# Substitutions in a nanobody against a DUF2087 domain-containing protein

The target is a DUF2087 domain-containing protein from Tissierellia.

Target sequence: MEFNKDKWIKDGMIVNMPKKQKDKYELFVYLASICFDERKYTEKEINEILKKYYADYCYLRRSMVDFRLLKRTDDGSEYFFDKSVLD

Starting nanobody, numbered sequentially along the chain: DVQLVESGGGLVHPGGSLRLSCAASGRTSSIIYMGWFRQAPGKDREFVAAINWVIETTYYADSVQGRFTISRDNDKNSVYLQMNSLKPEDTAVYYCAATRSVYFSSFGSRYLYWGRGTQVTVSS

Co-folded model of the target and the binder:
């Protein structure tokens, strides 16, 4: 069954940040699937993409790294999205 | 790449308990779901339990809900299956499995990495 984005997203923006980790994970999986291609990004590029969806885009970026949806070098110079995790 | 090694299987009387372990090694940072499947002689392999490595959400087959508990040990790259109130119907080879997919699945074909299995026998 598909993730229902309309509970959390209105007019392209997250209006309700989920409180339960499962709901949050599903939302962030959805966002990653529409935001990123399989390539390297700078932190600035990630920020510009994510700020279209949520005012606290640094929270989103950090959360996506913590949830293993984005990979990041130790120094933060490069981010990477492995699209194969979406099947 | 990723290697999974099960342990903890054995023979136990009905009503007893066993704890299975699965140690993951290799390129384990890419694993999102780890879990257990089982296969009894002459039957199809079936889903038992899985855990999301990142957020620790757990999933169970109806037949084991309330009796089995899956958990993880981040320090040892391991998952555990605590099996309580064991029944003869739980007799099977238990396989540890893992996937890089961000989506939960109870279908074995969605899992990329598999252990060799450990025998669990529940008998009088």
């Amino acid at each position: 069954m598909e993730f229902n984005k309309d509970k959390w997203i209105k007019d392209g923006m997250i209006v309700n940040m989920p409180k339960k980790q499962k709901d949050k994970y599903e939302l962030f999986v959805y966002l990653a699937s529409i935001c990123f291609d399989e390539r390297k990004y700078t932190e600035k590029e990630i920020n510009e993409i994510l700020k279209k969806y949520y005012a606290d885009y640094c929270y989103l970026r950090r959360s996506m790294v913590d949830f293993r949806l984005l990979k990041r070098t130790d120094d933060g110079s490069e981010y990477f999205f492995d699209k194969s995790v979406l099947d | 790449d990723v290697q999974l090694v099960e342990s903890g299987g054995g023979l136990v009387h009905p009503g007893g308990s066993l704890r299975l372990s699965c140690a993951a090694s290799g390129r384990t940072s890419s694993i999102i779901y780890m879990g257990w499947f089982r296969q009894a002689p002459g039957k199809d392999r079936e889903f038992v339990a899985a855990i999301n490595w990142v957020i620790e959400t757990t999933y169970y087959a109806d037949s084991v809900q309330g009796r089995f508990t899956i958990s993880r040990d981040n320090d040892k790259n391991s998952v555990y299956l605590q099996m309580n109130s064991l029944k003869p119907e739980d007799t099977a080879v238990y396989y540890c499995a893992a996937t890089r997919s961000v989506y939960f699945s109870s279908f074995g074909s969605r899992y990329l990495y598999w252990g060799r299995g450990t025998q669990v026998t529940v008998s009088s």

All structures and binding outcomes here are computed predictions, with no measurements behind them.

Step 1. The binder's I55, in CDR2, rests against the target's Q21, Y25 and F67. What does I55K do to the starting design? Result: It is expected to hurt badly, and the starting design remains the running best. No reliable bound arrangement emerges, so there are no new contacts to examine. A flexible, charged side chain is probably a poor substitute for isoleucine beside these aromatic rings.

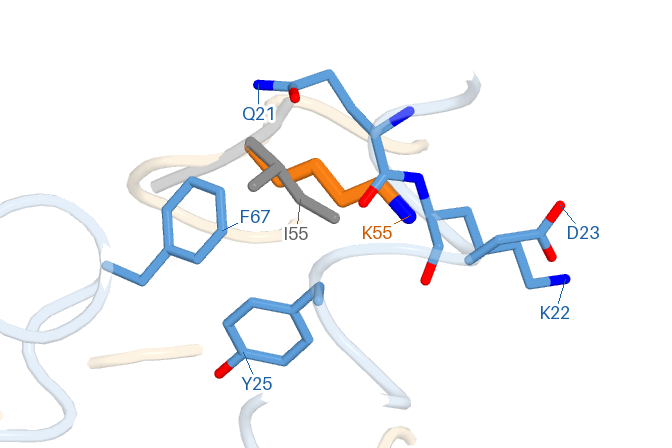
I55K laid onto the earlier design's pose, with the old side chain gray, the new one orange, and target Q21, K22, D23, Y25 and F67 blue. Dashes in these pictures mark polar contacts in a single prediction; the description keeps to bonds found in a majority of the models.

Step 2. Leucine has the size of isoleucine but branches farther from the backbone. How does I55L fare at the same patch of target Q21, Y25 and F67? Result: This substitution is expected to hurt and is dropped. L55 touches target Q21, K22 and Y25 but misses F67, and the binder's S29 loses its backbone hydrogen bond to target R68. New CDR3 contacts with target Y25 and D87 do not compensate. Shape seems to matter here as well as hydrophobicity.

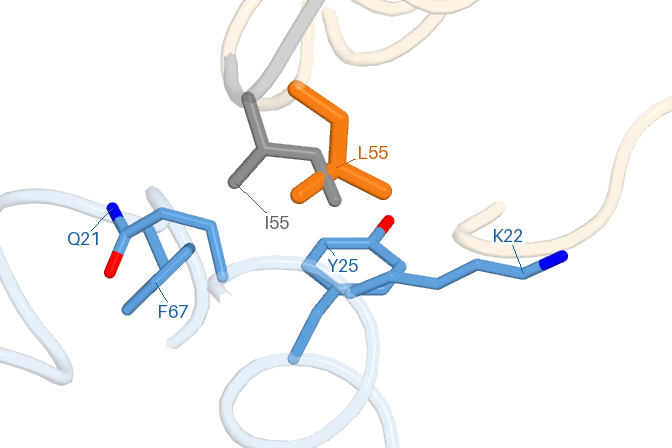
I55L beside target Q21, K22, Y25 and F67.

Step 3. The neighboring CDR2 residue, V54, lies against target F67 and R68. What follows from V54Y? Result: Predicted binding is about the same, and valine stays. Y54 keeps contact with R68 but leaves F67, while the binder's S29, I31 and I32 all lose their hold on R68. The ring appears to be tolerated, though the contacts do not explain why these losses cost so little.

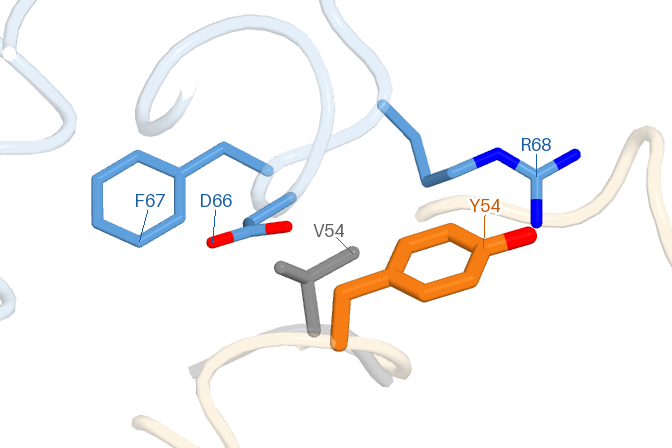
V54Y with target D66, F67 and R68.

Step 4. In CDR3, the binder's Y103 sits against target V29 and L86. What is the effect of Y103R? Result: Arginine is expected to hurt, so it is not kept. It forms a hydrogen bond to the backbone of L86 but gives up the packing against V29 and L86. That polar link is probably worth less than a ring covering these nonpolar side chains.

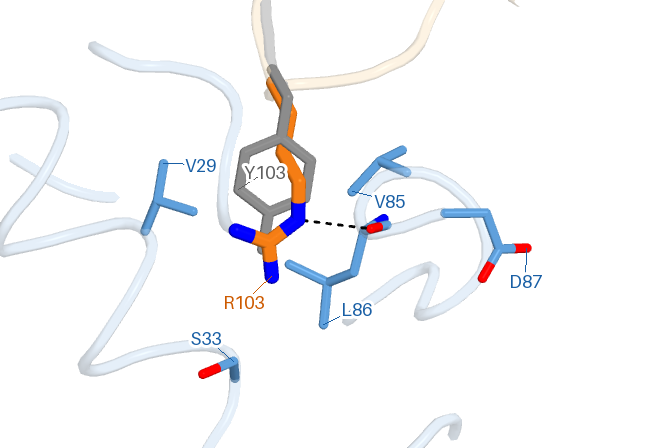
Y103R near target V29, S33, V85, L86 and D87.

Step 5. Y103D puts a short acidic side chain where the tyrosine meets target V29 and L86. How does the design respond? Result: The substitution is expected to hurt severely and is discarded. The binder can no longer be placed on the target with confidence. Aspartate likely covers little of the hydrophobic patch, and its charge would be costly to shield from water there.

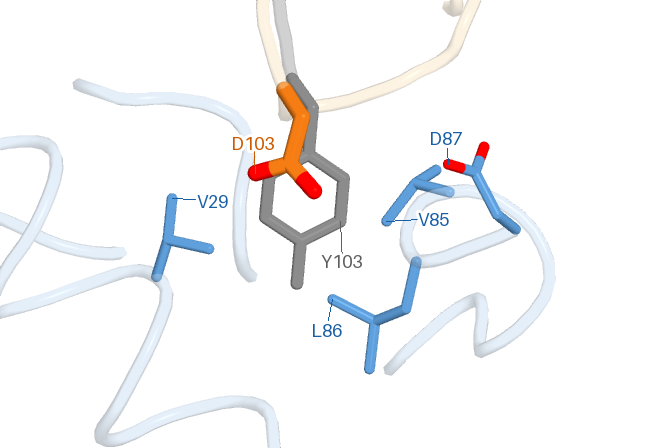
Y103D laid onto the earlier design's pose, with target V29, V85, L86 and D87.

Step 6. The binder's V102, also in CDR3, nestles among target V29, L69, V85 and L86, and its backbone hydrogen-bonds to that of V85. What happens with V102K? Result: Lysine is expected to hurt greatly, and valine is retained. The modelled complex has no dependable geometry. A site lined with valines and leucines presumably has neither room for the longer side chain nor a partner for its charge.

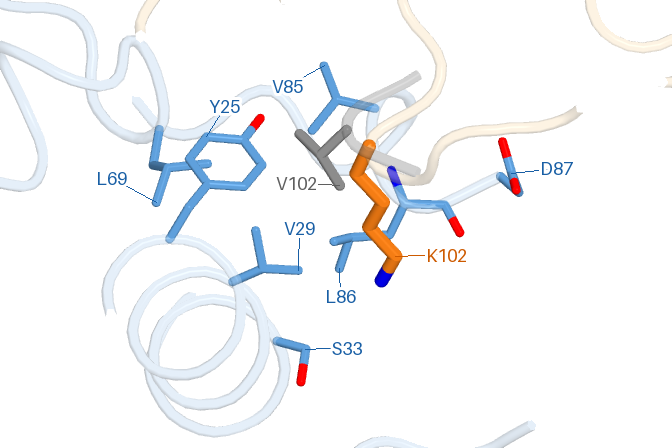
V102K laid onto the earlier design's pose, among target residues including V29, L69, V85 and L86.

Step 7. Y103H offers target V29 and L86 a different aromatic ring in place of the binder's tyrosine. How does it compare? Result: Histidine is expected to hurt and is set aside. Like arginine, it trades the packing for a hydrogen bond to the backbone of L86. The binder's V102 also gains a backbone hydrogen bond to target Y25. The smaller, more polar ring apparently cannot cover the patch as tyrosine does.

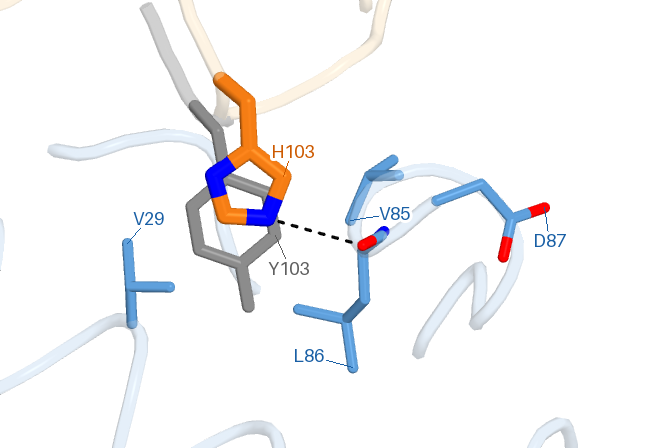
Y103H with target V29, V85, L86 and D87.

Step 8. The binder's N52, in CDR2, only grazes target Y25. What does removing its side chain with N52G do? Result: It is expected to hurt a great deal, so asparagine stays. No trustworthy binding position is found, and the faint original contact does not explain so large a loss. Asparagine may brace the loop that presents binder positions 54 and 55, or glycine may leave it too flexible.

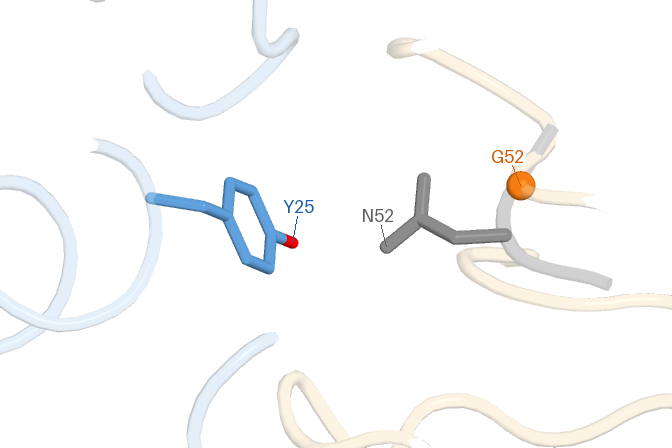
N52G beside target Y25.

Step 9. V54I adds a carbon to the CDR2 valine that contacts target F67 and R68. How does the design fare? Result: The substitution is expected to help, and this variant becomes the running best. I54 keeps the same partners, and the binder's Y59 now meets target K22, although its S29, I31 and I32 lose their contacts with R68. A slightly larger aliphatic side chain may fill the space better while staying on F67, which tyrosine does not manage.

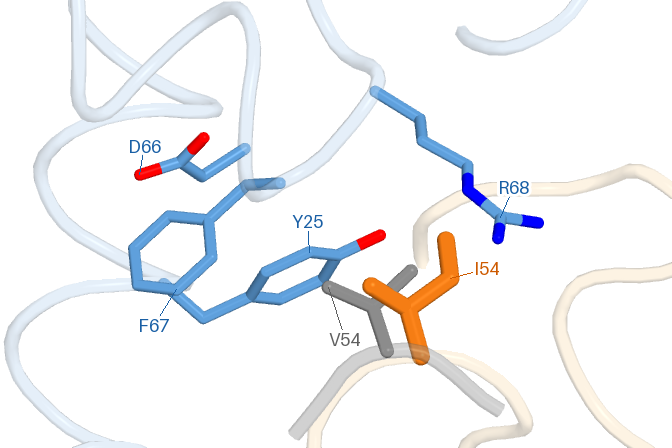
V54I with target Y25, D66, F67 and R68.

Step 10. In the running best, the CDR1 residue I32 merely brushes target Y25. What comes of I32Y? Result: Tyrosine is expected to help and is carried forward with V54I. Y32 lies against target R68 and V85 and hydrogen-bonds to the R68 backbone. Elsewhere in the binder, S29 regains its backbone bond to R68, I55 contacts target Q21, and V102 makes a backbone bond to target Y25. The longer side chain probably spans a gap, supplying both a packing surface and a polar tip.

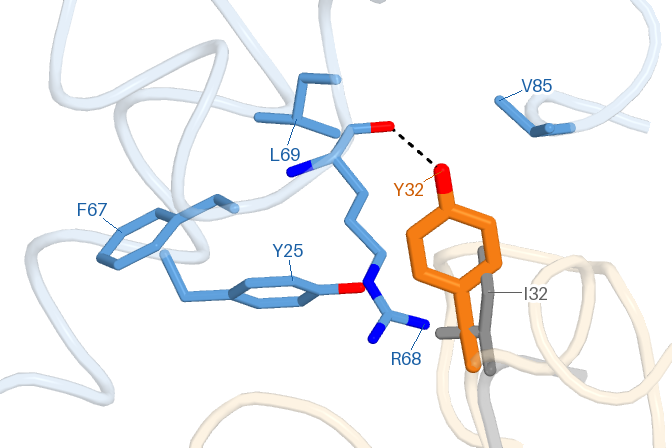
I32Y among target Y25, F67, R68, L69 and V85.

Step 11. The binder's I54 still leans on target F67 and R68. What does moving its branch point with I54L do? Result: Little change in binding is expected, and isoleucine stays. L54 keeps the same partners. The binder's Y32 adds contact with target Y25 and a hydrogen bond to the F67 backbone, and its R100 bonds to target S84, without a net benefit. Position 54 seems less particular about branching than position 55.

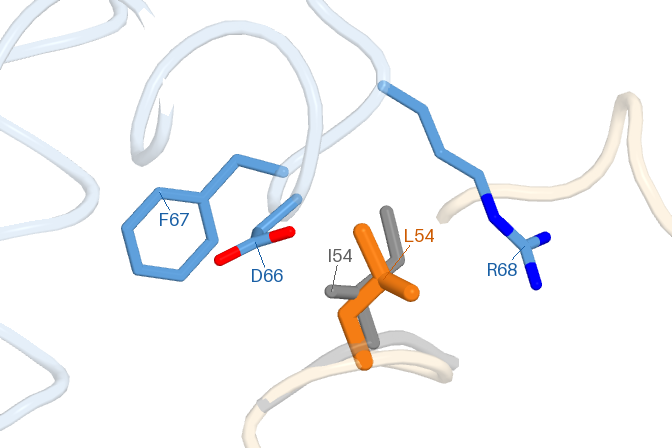
I54L beside target D66, F67 and R68.

Step 12. The binder's S30, in CDR1, has no lasting contact with the target. What is the effect of S30R? Result: It is expected neither to help nor to hurt, and is not adopted. R30 comes near the positive charge of target K71. Any repulsion may be weak because these flexible side chains can turn toward water.

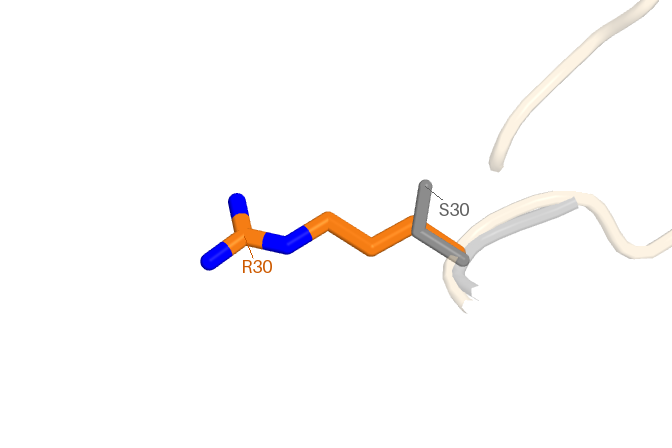
S30R, with no target residue close enough to be drawn.

Step 13. In CDR3, the binder's R110 hydrogen-bonds to the backbone of target D87. How does R110K, which keeps the charge, compare? Result: Predicted binding is essentially unchanged, and arginine remains. K110 finds no stable partner, and the binder's S29 loses its backbone bond to target R68. These hydrogen bonds therefore appear to contribute little.

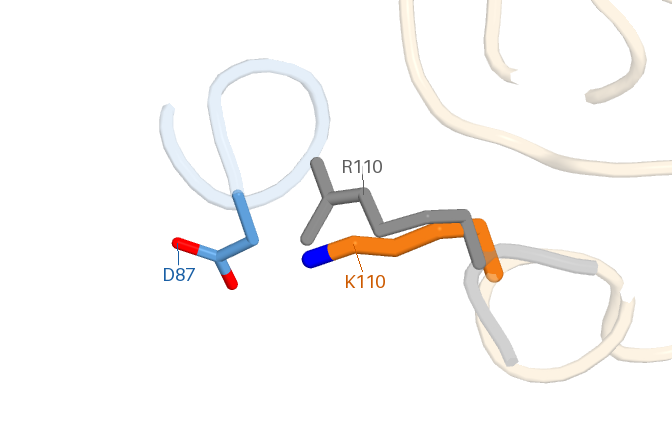
R110K near target D87.

Step 14. Y103P replaces the binder's aromatic contact with target V29 and L86 by a small aliphatic ring. What happens? Result: Proline is expected to hurt sharply and is rejected. P103 still touches L86 but no longer reaches V29, while the binder's V102 picks up target L69. Beyond the lost coverage, proline's restricted backbone may strain CDR3 right next to V102.

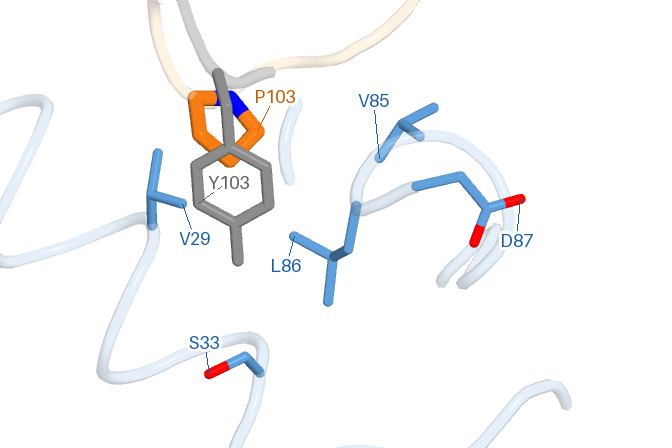
Y103P with target V29, S33, V85, L86 and D87.

Step 15. With V54I and I32Y in place, the binder's Y103 still covers target V29 and L86. What does Y103R do in this setting? Result: As in step 4, it is expected to hurt, and tyrosine is kept. R103 again exchanges the packing for a hydrogen bond to the L86 backbone, and an added contact between binder V102 and target L69 does not make up for it. The preference for tyrosine seems to be local, since it survives changes in the other loops.

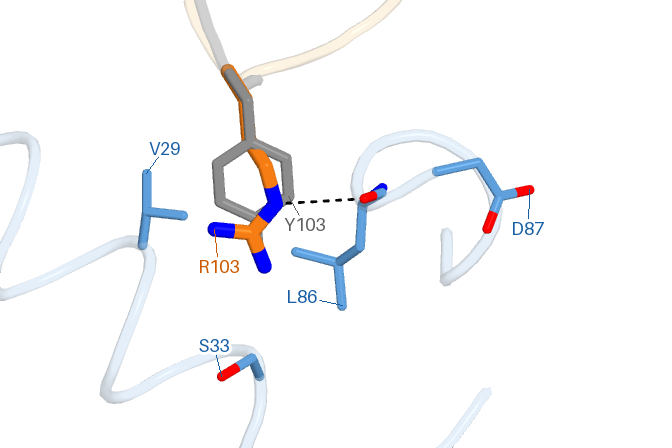
Y103R beside target V29, S33, L86 and D87.

Step 16. The binder's S29, in CDR1, makes a backbone hydrogen bond to target R68. What follows when S29D places an acid near that arginine? Result: No real difference in binding is expected, so serine stays. D29 makes only glancing contact with R68, and no salt bridge replaces the hydrogen bond. Opposite charges probably gain little unless their geometry lets them pair.

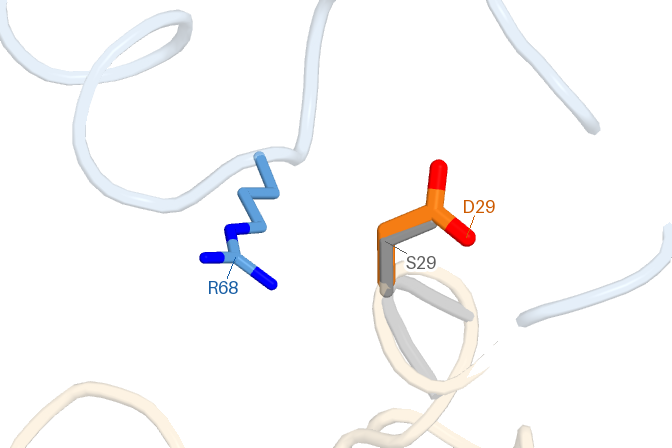
S29D near target R68.

Step 17. The binder's I55 now contacts target Q21, K22, Y25 and F67. How does I55M, with its unbranched nonpolar side chain, fare? Result: Methionine is expected to hurt heavily and is dropped. M55 keeps K22 and Y25 but loses Q21 and F67. The binder's T57 also leaves K22, while its R100 gains a hydrogen bond to target S84. As with leucine, the loss of F67 suggests that this site favors isoleucine's particular shape.

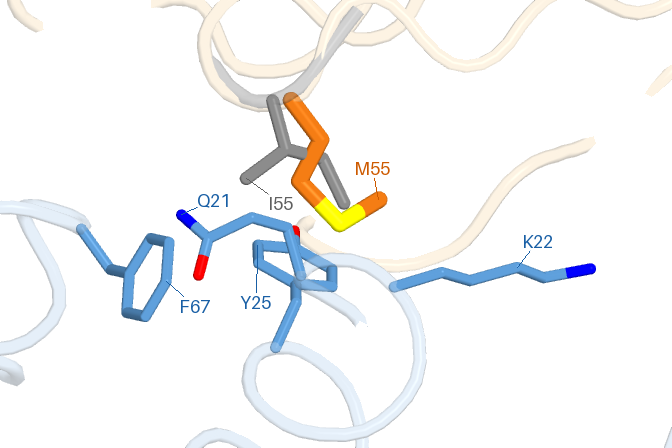
I55M with target Q21, K22, Y25 and F67.

Step 18. The binder's Y33, in CDR1, has only marginal contact with target Y25. What does Y33L do? Result: It is expected to hurt, leaving the running best unchanged. L33 makes no persistent target contact, and the binder's V102 loses its packing against target L86. The tyrosine may act indirectly, helping to hold CDR3 in position.

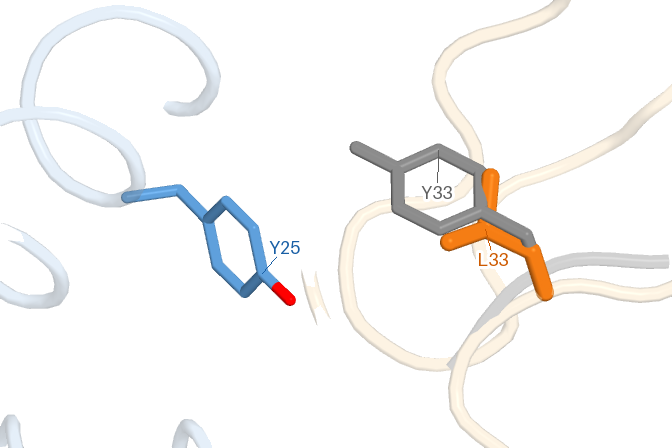
Y33L beside target Y25.

The best design overall carries I32Y/V54I. It is predicted to bind far better than the starting nanobody, and its interface is modelled with confidence.

Final sequence: DVQLVESGGGLVHPGGSLRLSCAASGRTSSIYYMGWFRQAPGKDREFVAAINWIIETTYYADSVQGRFTISRDNDKNSVYLQMNSLKPEDTAVYYCAATRSVYFSSFGSRYLYWGRGTQVTVSS

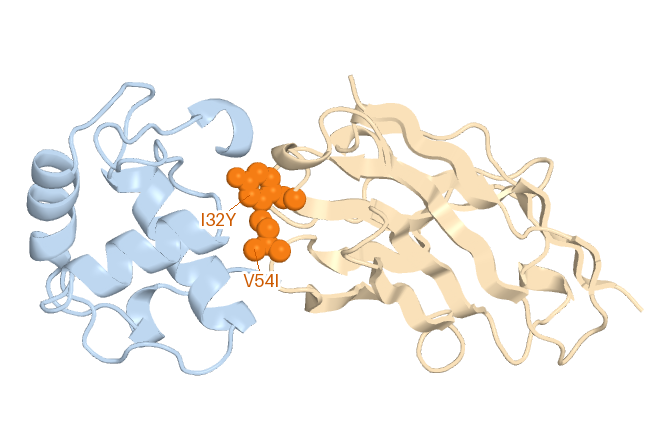
The whole final complex, with the target pale blue, the binder pale orange and the side chains changed by I32Y/V54I as orange spheres.

The predictions favor a binder that covers this target's nonpolar patches with closely fitting side chains. In CDR2, that means isoleucine at 55 against target Q21, K22, Y25 and F67, and isoleucine or leucine at 54 against target F67 and R68. In CDR3, it means valine at 102, set among target V29, V85 and L86 and paired with the V85 backbone, and tyrosine at 103 over V29 and L86. In CDR1, tyrosine at 32 is favored, reaching target R68 and V85 and bonding to the R68 backbone.

The predictions also favor keeping the binder's N52 and Y33, which may support the loops despite scarcely meeting the target. They disfavor lysine at 55 or 102, leucine or methionine at 55, and charged residues, histidine or proline at 103. The polar substitutions tried at binder positions 29, 30 and 110 make little predicted difference.